# Shaping an antibody against an RsaL-like helix-turn-helix protein

The antibody Fv covers an arginine-rich helix, the short loop after it and part of the next helix. This surface belongs to an RsaL-like HTH domain-containing protein from Pseudomonadota.

Target sequence: MHFENWGNAVKLKIYTGEEVRALRRTLGLNQTEFWAHFQTTQSGGSRYESGREIPDPVQVLLNIALATDAKAAAIFDEFRQFGHPKKRTKTAAGEAA

Starting design: VH: QVQLQESGPGLVKPSETLSLTCTVSGFLVGDDIWHWVRQAPGKGLEWLGVIGEDGDTTYNTPFTSRLTISVDTSKNQFSLKLSSVTAADTAVYYCARVYYGAFQHWGQGTLVTVSS VL: EIVLTQSPDFQSVTPKEKVTITCRASQSVGDKLHWYQQKPDQSPKLLIKHASTLASGIPSRFSGSGSGTDFTLTINSLEAEDAATYYCQQSLGLAFTFGQGTKLEIK

Predicted complex (target, then binder):
């Protein structure tokens, strides 16, 4: 997986197609209704639910949509750091930095 | 608009199978997602399970071994079967439609009594 | 399993008064909490969806608030027809659960 865990408490769940299908079904949304929230066609969503690997960007969106409010907020805050210089956390060797 | 109507026997003997049908109007049963809920007399509401437009199901954990939900598109109906019933399964049974997690449409409910 | 606990179990209320019913979730459900009204021998009726959104056709004297674990249903200026049992329901996960119910009676 090319997506890296972010340095704070943000850990992303990797949703399987089966899990998404079950959650969508419980919510009462058909494939067109559900996947439109992720800018994904019904046919694309159907392939994900049937076992096609869900791309990392869609995994991030699924975490925002389906996780706790605290986790969703943390993911959102991490994206809002885009374009702002970020100080690296100190490492064991980072005293020189 | 969407209307749901439960039907089936009101009396079932212990150890037998409770069988109910929900007739849907206003929607095609094969295009949407359908739930069953029950309520024991004087008690609260208990979600039983759901069947999707693709025929796949999710059942509440206590019912996974006894519950079957199915669809008959030719009659625009979906059905519930609960096997090996006891007096504890006496309840009003509702069919329902959920949308974005909320139960928007309910049938009128049918009382099923489990008694010798 | 997410347990929803309502308070009070029962309340006898005078018409025109403000009524508050609470629902507490055993873990955060965000705004995935809904309220229903059930009159005797009737099916439940959706009142509030997603914590605070009034369902279609529901009088404005009903309102909902809260998020996470603590939720409130409010009836401003109770009317006689509001005598019923009220339930909260969560939709966060794969299995829905309901609160135990709050019965309102008119004095």
């Amino acid at each position: 997986m090319h997506f890296e865990n972010w340095g704070n408490a943000v850990k992303l769940k990797i949703y399987t197609g089966e899990e998404v299908r079950a959650l969508r079904r419980t919510l009462g949304l058909n494939q067109t209704e559900f996947w439109a929230h992720f800018q994904t066609t019904q046919s694309g969503g159907s392939r994900y639910e049937s076992g096609r690997e869900i791309p990392d960007p869609v995994q991030v969106l699924l975490n925002i949509a389906l996780a706790t409010d605290a986790k969703a907020a943390a993911i959102f805050d991490e994206f809002r750091q885009f374009g702002h210089p970020k100080k690296r956390t100190k490492t064991a060797a980072g005293e020189a930095a | 608009q969407v209307q749901l109507q439960e039907s089936g026997p009101g009396l079932v003997k212990p150890s037998e199978t409770l069988s109910l049908t929900c007739t849907v109007s206003g929607f095609l049963v094969g295009d949407d997602i359908w739930h069953w809920v029950r309520q024991a007399p004087g008690k609260g509401l208990e979600w039983l399970g759901v069947i999707g437009e693709d025929g796949d199901t999710t059942y509440n954990t206590p019912f996974t071994s006894r519950l079957t939900i199915s669809v008959d598109t030719s009659k625009n109906q979906f059905s519930l079967k609960l096997s090996s019933v006891t007096a504890a399964d006496t309840a009003v049974y509702y069919c329902a439609r959920v949308y974005y997690g909320a139960f928007q449409h309910w049938g009128q409910g049918t009382l099923v009594t489990v008694s010798s | 399993e997410i347990v929803l606990t309502q308070s009070p179990d029962f309340q006898s209320v005078t018409p025109k008064e403000k009524v508050t019913i609470t629902c507490r979730a055993s873990q955060s459900v965000g705004d995935k909490l809904h309220w229903y009204q059930q009159k005797p021998d009737q099916s439940p009726k959706l009142l509030i969806k997603h914590a605070s959104t009034l369902a279609s056709g529901i009088p404005s004297r009903f309102s909902g608030s809260g998020s996470g674990t603590d939720f409130t249903l409010t009836i401003n200026s109770l009317e006689a027809e509001d005598a019923a049992t009220y339930y909260c329901q969560q939709s966060l996960g794969l299995a829905f659960t309901f609160g135990q119910g709050t019965k309102l009676e008119i004095k």

Numbering is sequential along each chain. At the start, heavy-chain CDR-H2 pairs acidic side chains with target R21, R24 and R25, CDR-H1 and CDR-H3 meet the loop around target L29, and light-chain CDR-L3 rests against target A22, L23 and T26.

All structures and binding effects here are computed, not measured, and may be mistaken. Each candidate makes one change to the incumbent, the best design so far.

## 1. Heavy-chain I33L

In the computational model, does I33L tighten or loosen the complex?

Prediction: It loosens the complex, so the starting design remains the incumbent. Leucine keeps isoleucine's contacts with target R25, G28 and L29 and adds N30. Other heavy-chain residues close in on target T26, but light-chain L94 loses its backbone hydrogen bond there, suggesting a less suitable fit.

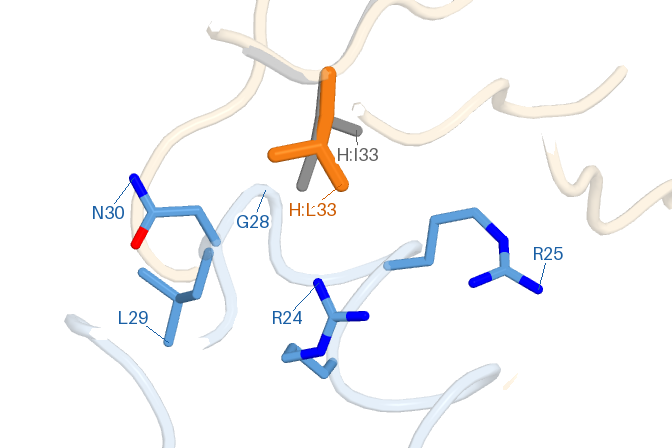
Heavy-chain I33L, with the old side chain gray, the new one orange, and target R24, R25, G28, L29 and N30 blue. These views use one predicted model apiece and draw its polar contacts as dashes; some don't hold up in repeat predictions, and the text doesn't count them.

## 2. Heavy-chain I33P

After I33P, does the antibody bind more or less avidly?

Prediction: More avidly, it seems, and I33P is carried forward. Proline still touches target R25 and G28 but gives up L29. Heavy-chain H35 gains a hydrogen bond to the target T26 backbone, and heavy-chain V98 meets target L27. The compact, rigid ring may help neighbouring residues settle against the helix end.

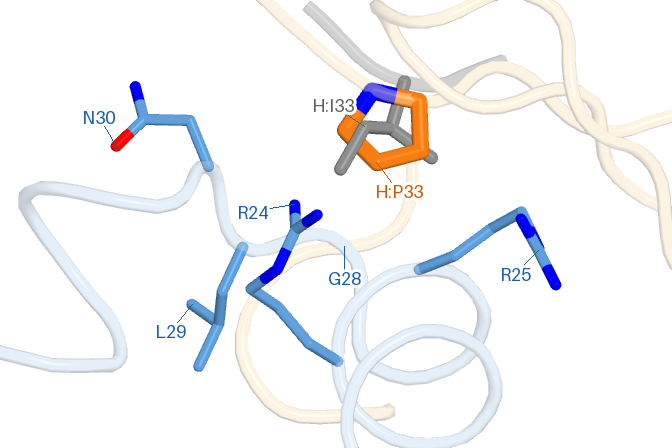
Heavy-chain I33P beside target R25, G28 and L29.

## 3. Heavy-chain G101S

Does G101S represent an improvement in binding?

Prediction: No, a large regression, and glycine stays. Its backbone hydrogen-bonds to the backbone of target L27, whereas the serine variant cannot be placed reliably on the target. This close approach may require glycine's small size or unusual backbone angles.

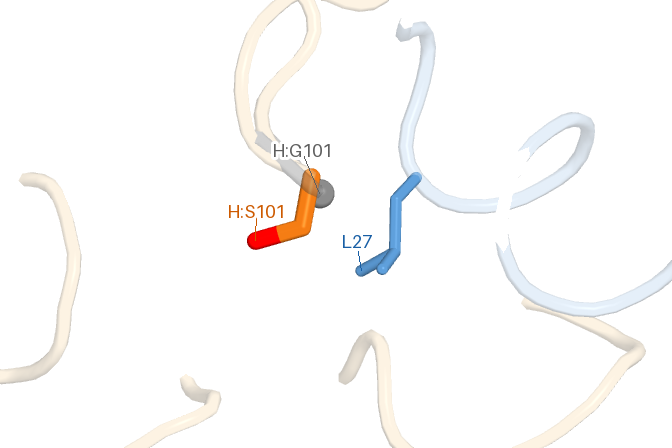
Heavy-chain G101S beside target L27.

## 4. Heavy-chain P33V

How does P33V affect the thermodynamic favourability of binding?

Prediction: It goes down sharply, so proline stays. Valine touches the same target residues, R25 and G28, leaving the loss unexplained by contacts. Proline's restraint on the loop backbone may be what is missing.

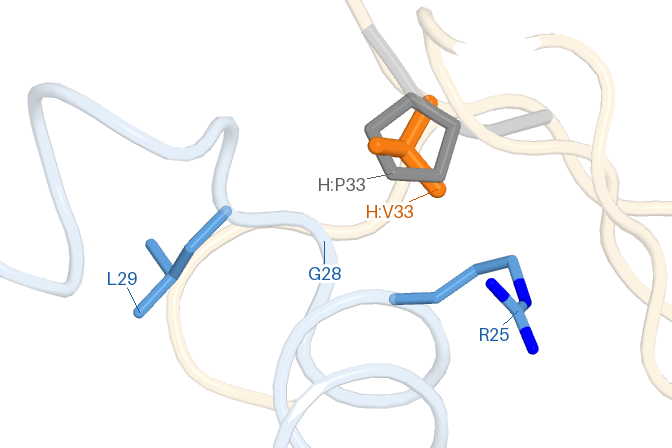
Heavy-chain P33V near target R25, G28 and L29.

## 5. Heavy-chain D32Y

Does D32Y tighten or loosen the modelled complex?

Prediction: It tightens the complex, and D32Y joins the incumbent. Aspartate has no lasting target contact, while tyrosine lies against target E33 and hydrogen-bonds to it. Greater reach and the removal of a negative charge near that glutamate may both help. At target T26, a hydrogen bond from the light-chain G93 backbone appears as the one from heavy-chain H35 disappears.

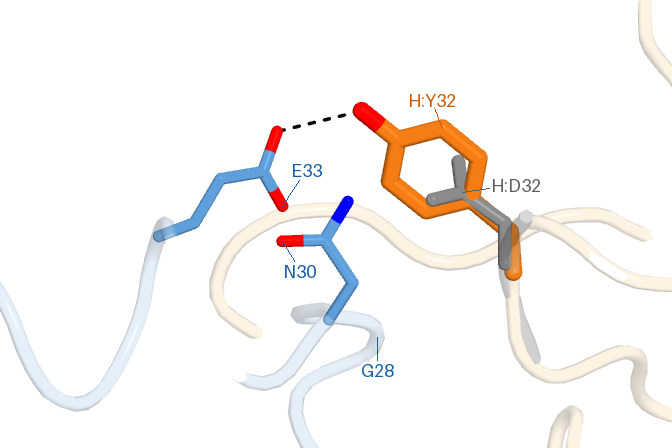
Heavy-chain D32Y with target G28, N30 and E33.

## 6. Heavy-chain Y100I

With Y100I, is the target bound more or less avidly?

Prediction: Apparently neither, and the incumbent stands. Isoleucine keeps the backbone hydrogen bond to target L27 and the packing against L29, but loses tyrosine's packing and hydrogen bond with H37. Contact with that histidine seems dispensable, though gains elsewhere may compensate.

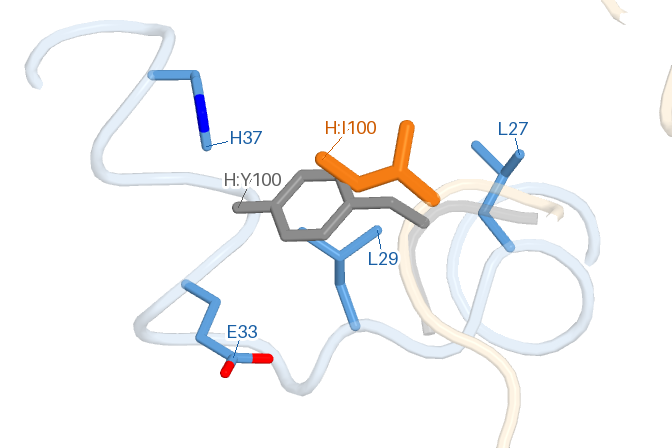
Heavy-chain Y100I with target L27, L29, E33 and H37.

## 7. Light-chain G93E

Does G93E improve binding?

Prediction: No, binding is neither better nor worse, so glycine remains. Its backbone hydrogen bond to target T26 gives way to a glancing contact from glutamate. Heavy-chain E53 gains a salt bridge to target R25 while heavy-chain Y32 loses its hydrogen bond to target E33, exchanges that may balance out.

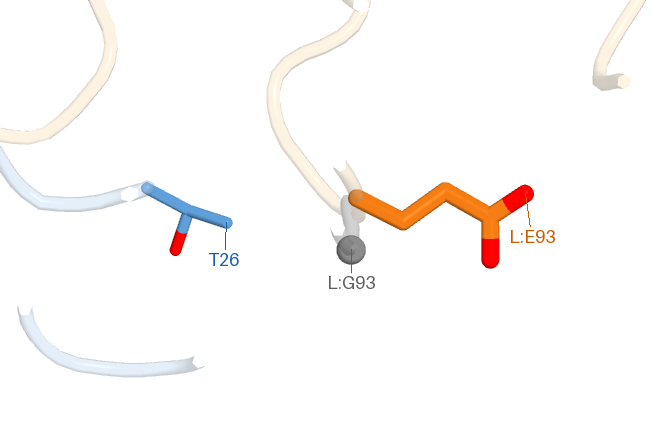
Light-chain G93E near target T26, with the old binder overlaid on the new pose.

## 8. Heavy-chain Y99A

What does Y99A do to the favourability of binding?

Prediction: It is essentially unaffected, and the change is dropped. Tyrosine contacts target L29 and hydrogen-bonds to E33, whereas alanine only grazes L27. New heavy-chain contacts with target L29 and N30 may make up for the missing ring.

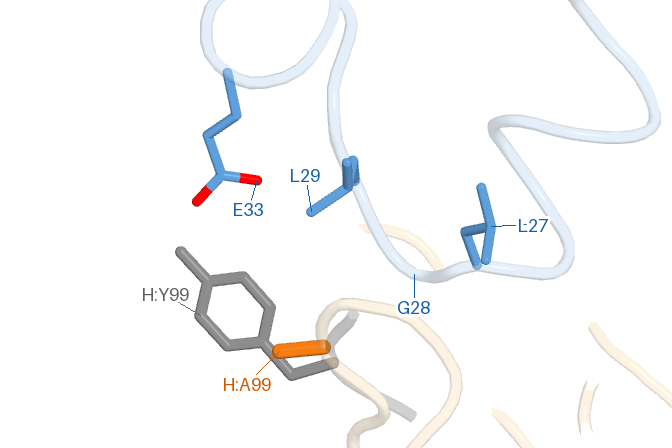
Heavy-chain Y99A with target L27, G28, L29 and E33.

## 9. Heavy-chain F103L

In the model, does F103L tighten or loosen the complex?

Prediction: Neither, so the incumbent holds. Neither side chain makes a persistent target contact, which may be why this hydrophobic exchange matters little.

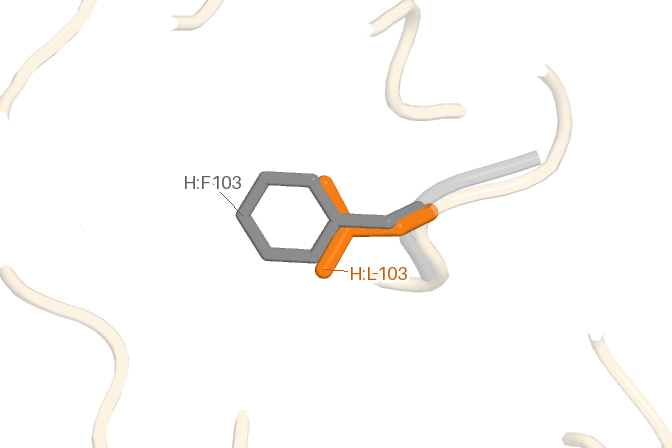
Heavy-chain F103L, with no target residue close enough to draw.

## 10. Heavy-chain D31M

After D31M, does the antibody bind more or less avidly?

Prediction: Binding looks unchanged, and aspartate stays. Both residues merely brush target N30, so the side chain probably has little opportunity to contribute.

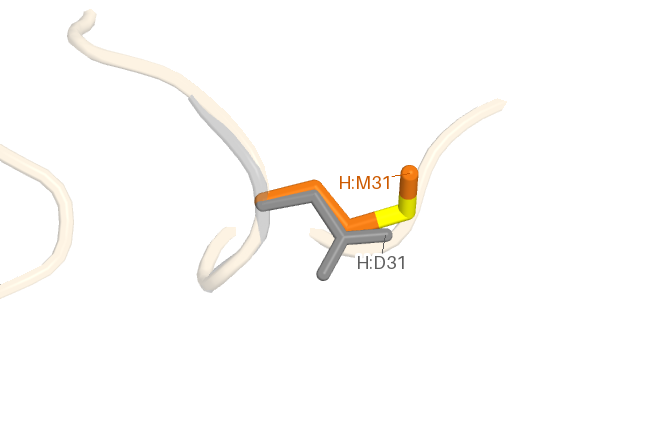
Heavy-chain D31M, with no target residue near enough to show.

## 11. Light-chain G93T

Is G93T an improvement in binding?

Prediction: No, it is about level with the incumbent and is set aside. Like glutamate, threonine loses the backbone hydrogen bond to target T26 and only skims that residue. New heavy-chain contacts with target N30 and Q31 may offset the loss.

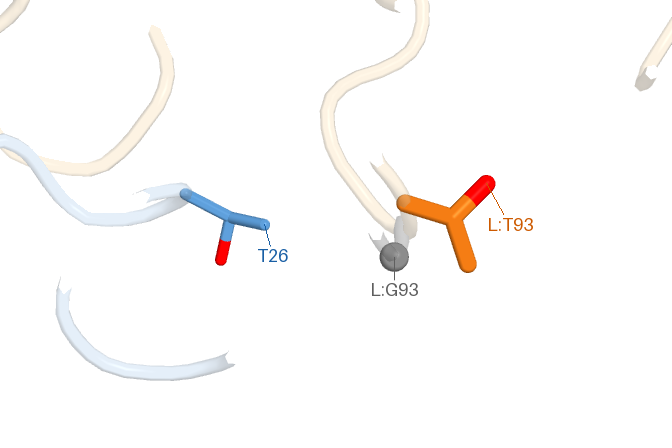
Light-chain G93T near target T26, with the old binder overlaid on the new pose.

## 12. Light-chain F96H

How is the favourability of binding affected by F96H?

Prediction: It stays about the same, and phenylalanine remains. Histidine preserves ring packing against target T26 and adds a hydrogen bond to its backbone. Light-chain G93 loses its own bond to that residue, so one may simply replace the other.

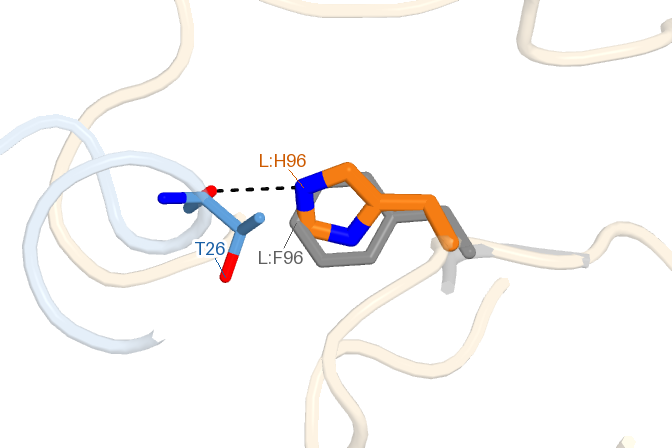
Light-chain F96H beside target T26.

## 13. Light-chain L94M

Does L94M make the computed complex tighter or looser?

Prediction: Neither, and leucine is retained. Methionine covers target A22 and L23 just as leucine does, suggesting that this nonpolar patch accepts either hydrophobic shape.

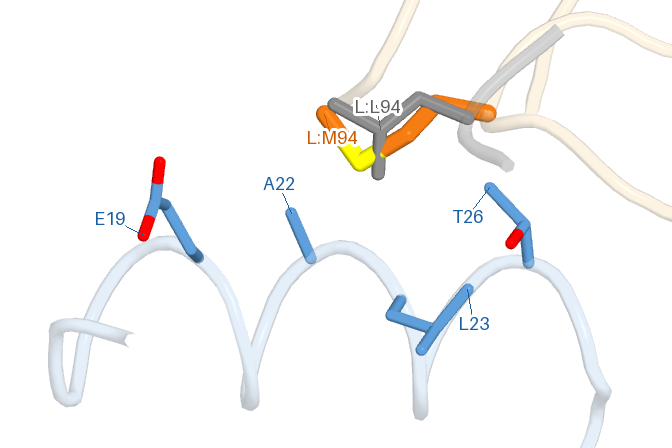
Light-chain L94M with target E19, A22, L23 and T26.

## 14. Heavy-chain H35F

With H35F, does the antibody hold the target more or less avidly?

Prediction: More avidly, it seems, and H35F enters the incumbent. Both rings lie against target T26. Heavy-chain P33 now reaches target L29, while heavy-chain V50 loses touch with target T26. Histidine makes no steady hydrogen bond to the target in the outgoing incumbent, so a larger, nonpolar ring may suit this space better.

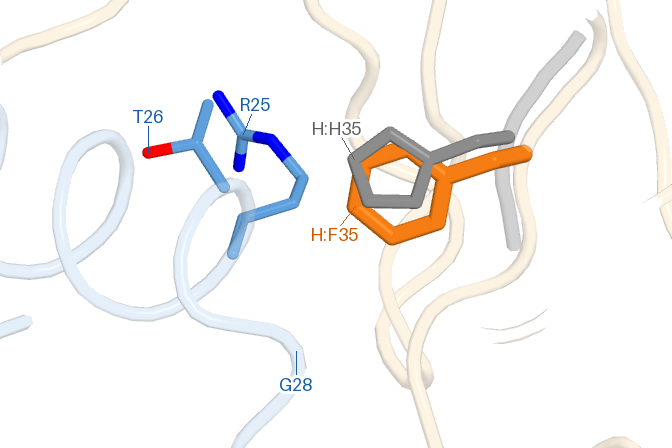
Heavy-chain H35F with target R25, T26 and G28.

## 15. Heavy-chain Y100M

Does Y100M represent an improvement in binding?

Prediction: No, binding is comparable, and tyrosine stays. Methionine keeps the backbone bond to target L27 and the packing against L29 and H37, but not the hydrogen bond to H37. Hydrophobic coverage appears to count for more than the hydroxyl.

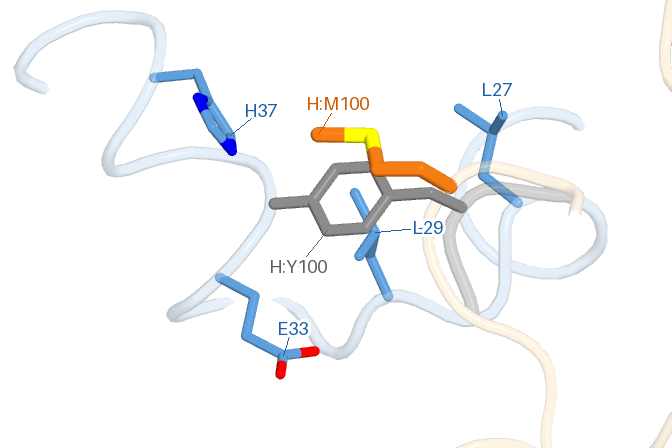
Heavy-chain Y100M near target L27, L29, E33 and H37.

## 16. Heavy-chain P33Y

How does the thermodynamic favourability of binding respond to P33Y?

Prediction: It falls steeply, so proline is kept. Tyrosine retains contact with target R25, G28 and L29 and adds packing and a hydrogen bond with R24. However, heavy-chain F35 and light-chain G93 lose contacts with target T26, and light-chain L94 leaves target L23. The bulky ring may unseat the antibody, besides removing proline's restraint.

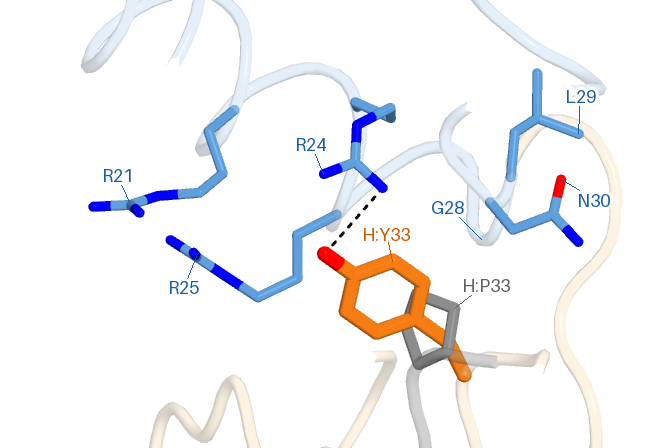
Heavy-chain P33Y among target R24, R25, G28 and L29.

## 17. Heavy-chain Y100Q

Does Y100Q tighten or loosen the modelled complex?

Prediction: It loosens the complex, and the incumbent stands. Glutamine keeps the backbone bond to target L27 but loses both L29 and H37. Since the tolerated isoleucine and methionine both cover target L29, losing that nonpolar contact is the likelier cause.

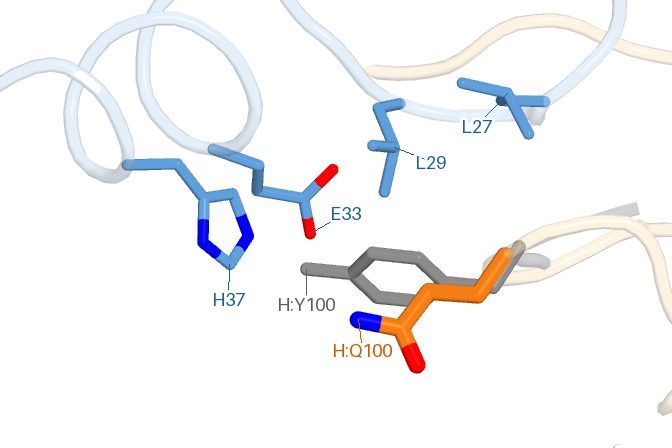
Heavy-chain Y100Q with target L27, L29, E33 and H37.

## 18. Heavy-chain Y100T

After Y100T, is binding more or less avid?

Prediction: Less avid, it seems, so tyrosine remains. Threonine also keeps only the backbone bond to target L27, probably being too short and polar to cover L29. Light-chain D31 comes near target D69 as well, which may add charge repulsion.

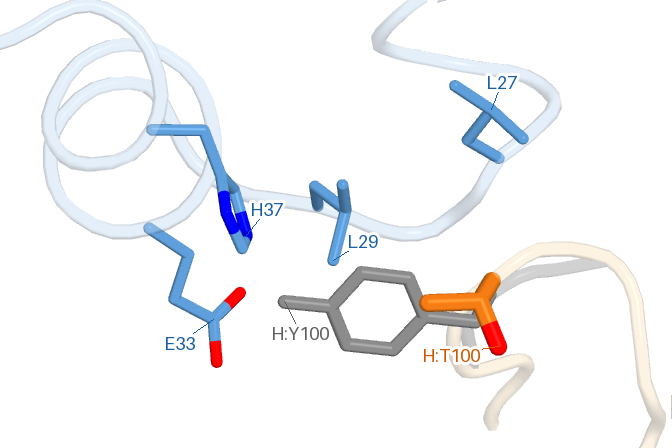
Heavy-chain Y100T beside target L27, L29, E33 and H37.

## The final design

The best design carries heavy-chain D32Y+I33P+H35F. It is predicted to bind far better than the start, with moderate confidence in the modelled interface.

Final sequence: VH: QVQLQESGPGLVKPSETLSLTCTVSGFLVGDYPWFWVRQAPGKGLEWLGVIGEDGDTTYNTPFTSRLTISVDTSKNQFSLKLSSVTAADTAVYYCARVYYGAFQHWGQGTLVTVSS VL: EIVLTQSPDFQSVTPKEKVTITCRASQSVGDKLHWYQQKPDQSPKLLIKHASTLASGIPSRFSGSGSGTDFTLTINSLEAEDAATYYCQQSLGLAFTFGQGTKLEIK

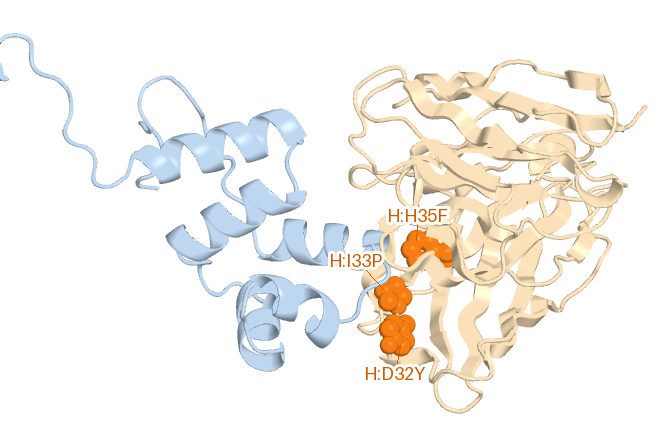
The final complex, with the target pale blue, the binder pale orange and the changed side chains as orange spheres.

## What this target wants

The predictions favour a close fit where the target's helix ends and turns. In the heavy chain, that means proline at 33 against target R25, G28 and L29, phenylalanine at 35 against target T26, and tyrosine at 32 reaching target N30 and E33. Heavy-chain 100 and 101 both bond to the target L27 backbone, with a sizeable hydrophobic residue preferred at 100 and glycine at 101.

Around this centre, heavy-chain E53, D54 and D56 pair with the target's arginines, although no candidate tests them. Light-chain 94 accepts leucine or methionine, and light-chain 96 phenylalanine or histidine. Heavy-chain 31, 99 and 103 and light-chain 93 tolerate the changes tried without predicted gain.

In the heavy chain, the predictions argue against serine at 101, glutamine or threonine at 100, and leucine, valine or tyrosine at 33. They favour preserving the fit around target T26 to L29 over adding contacts at its expense.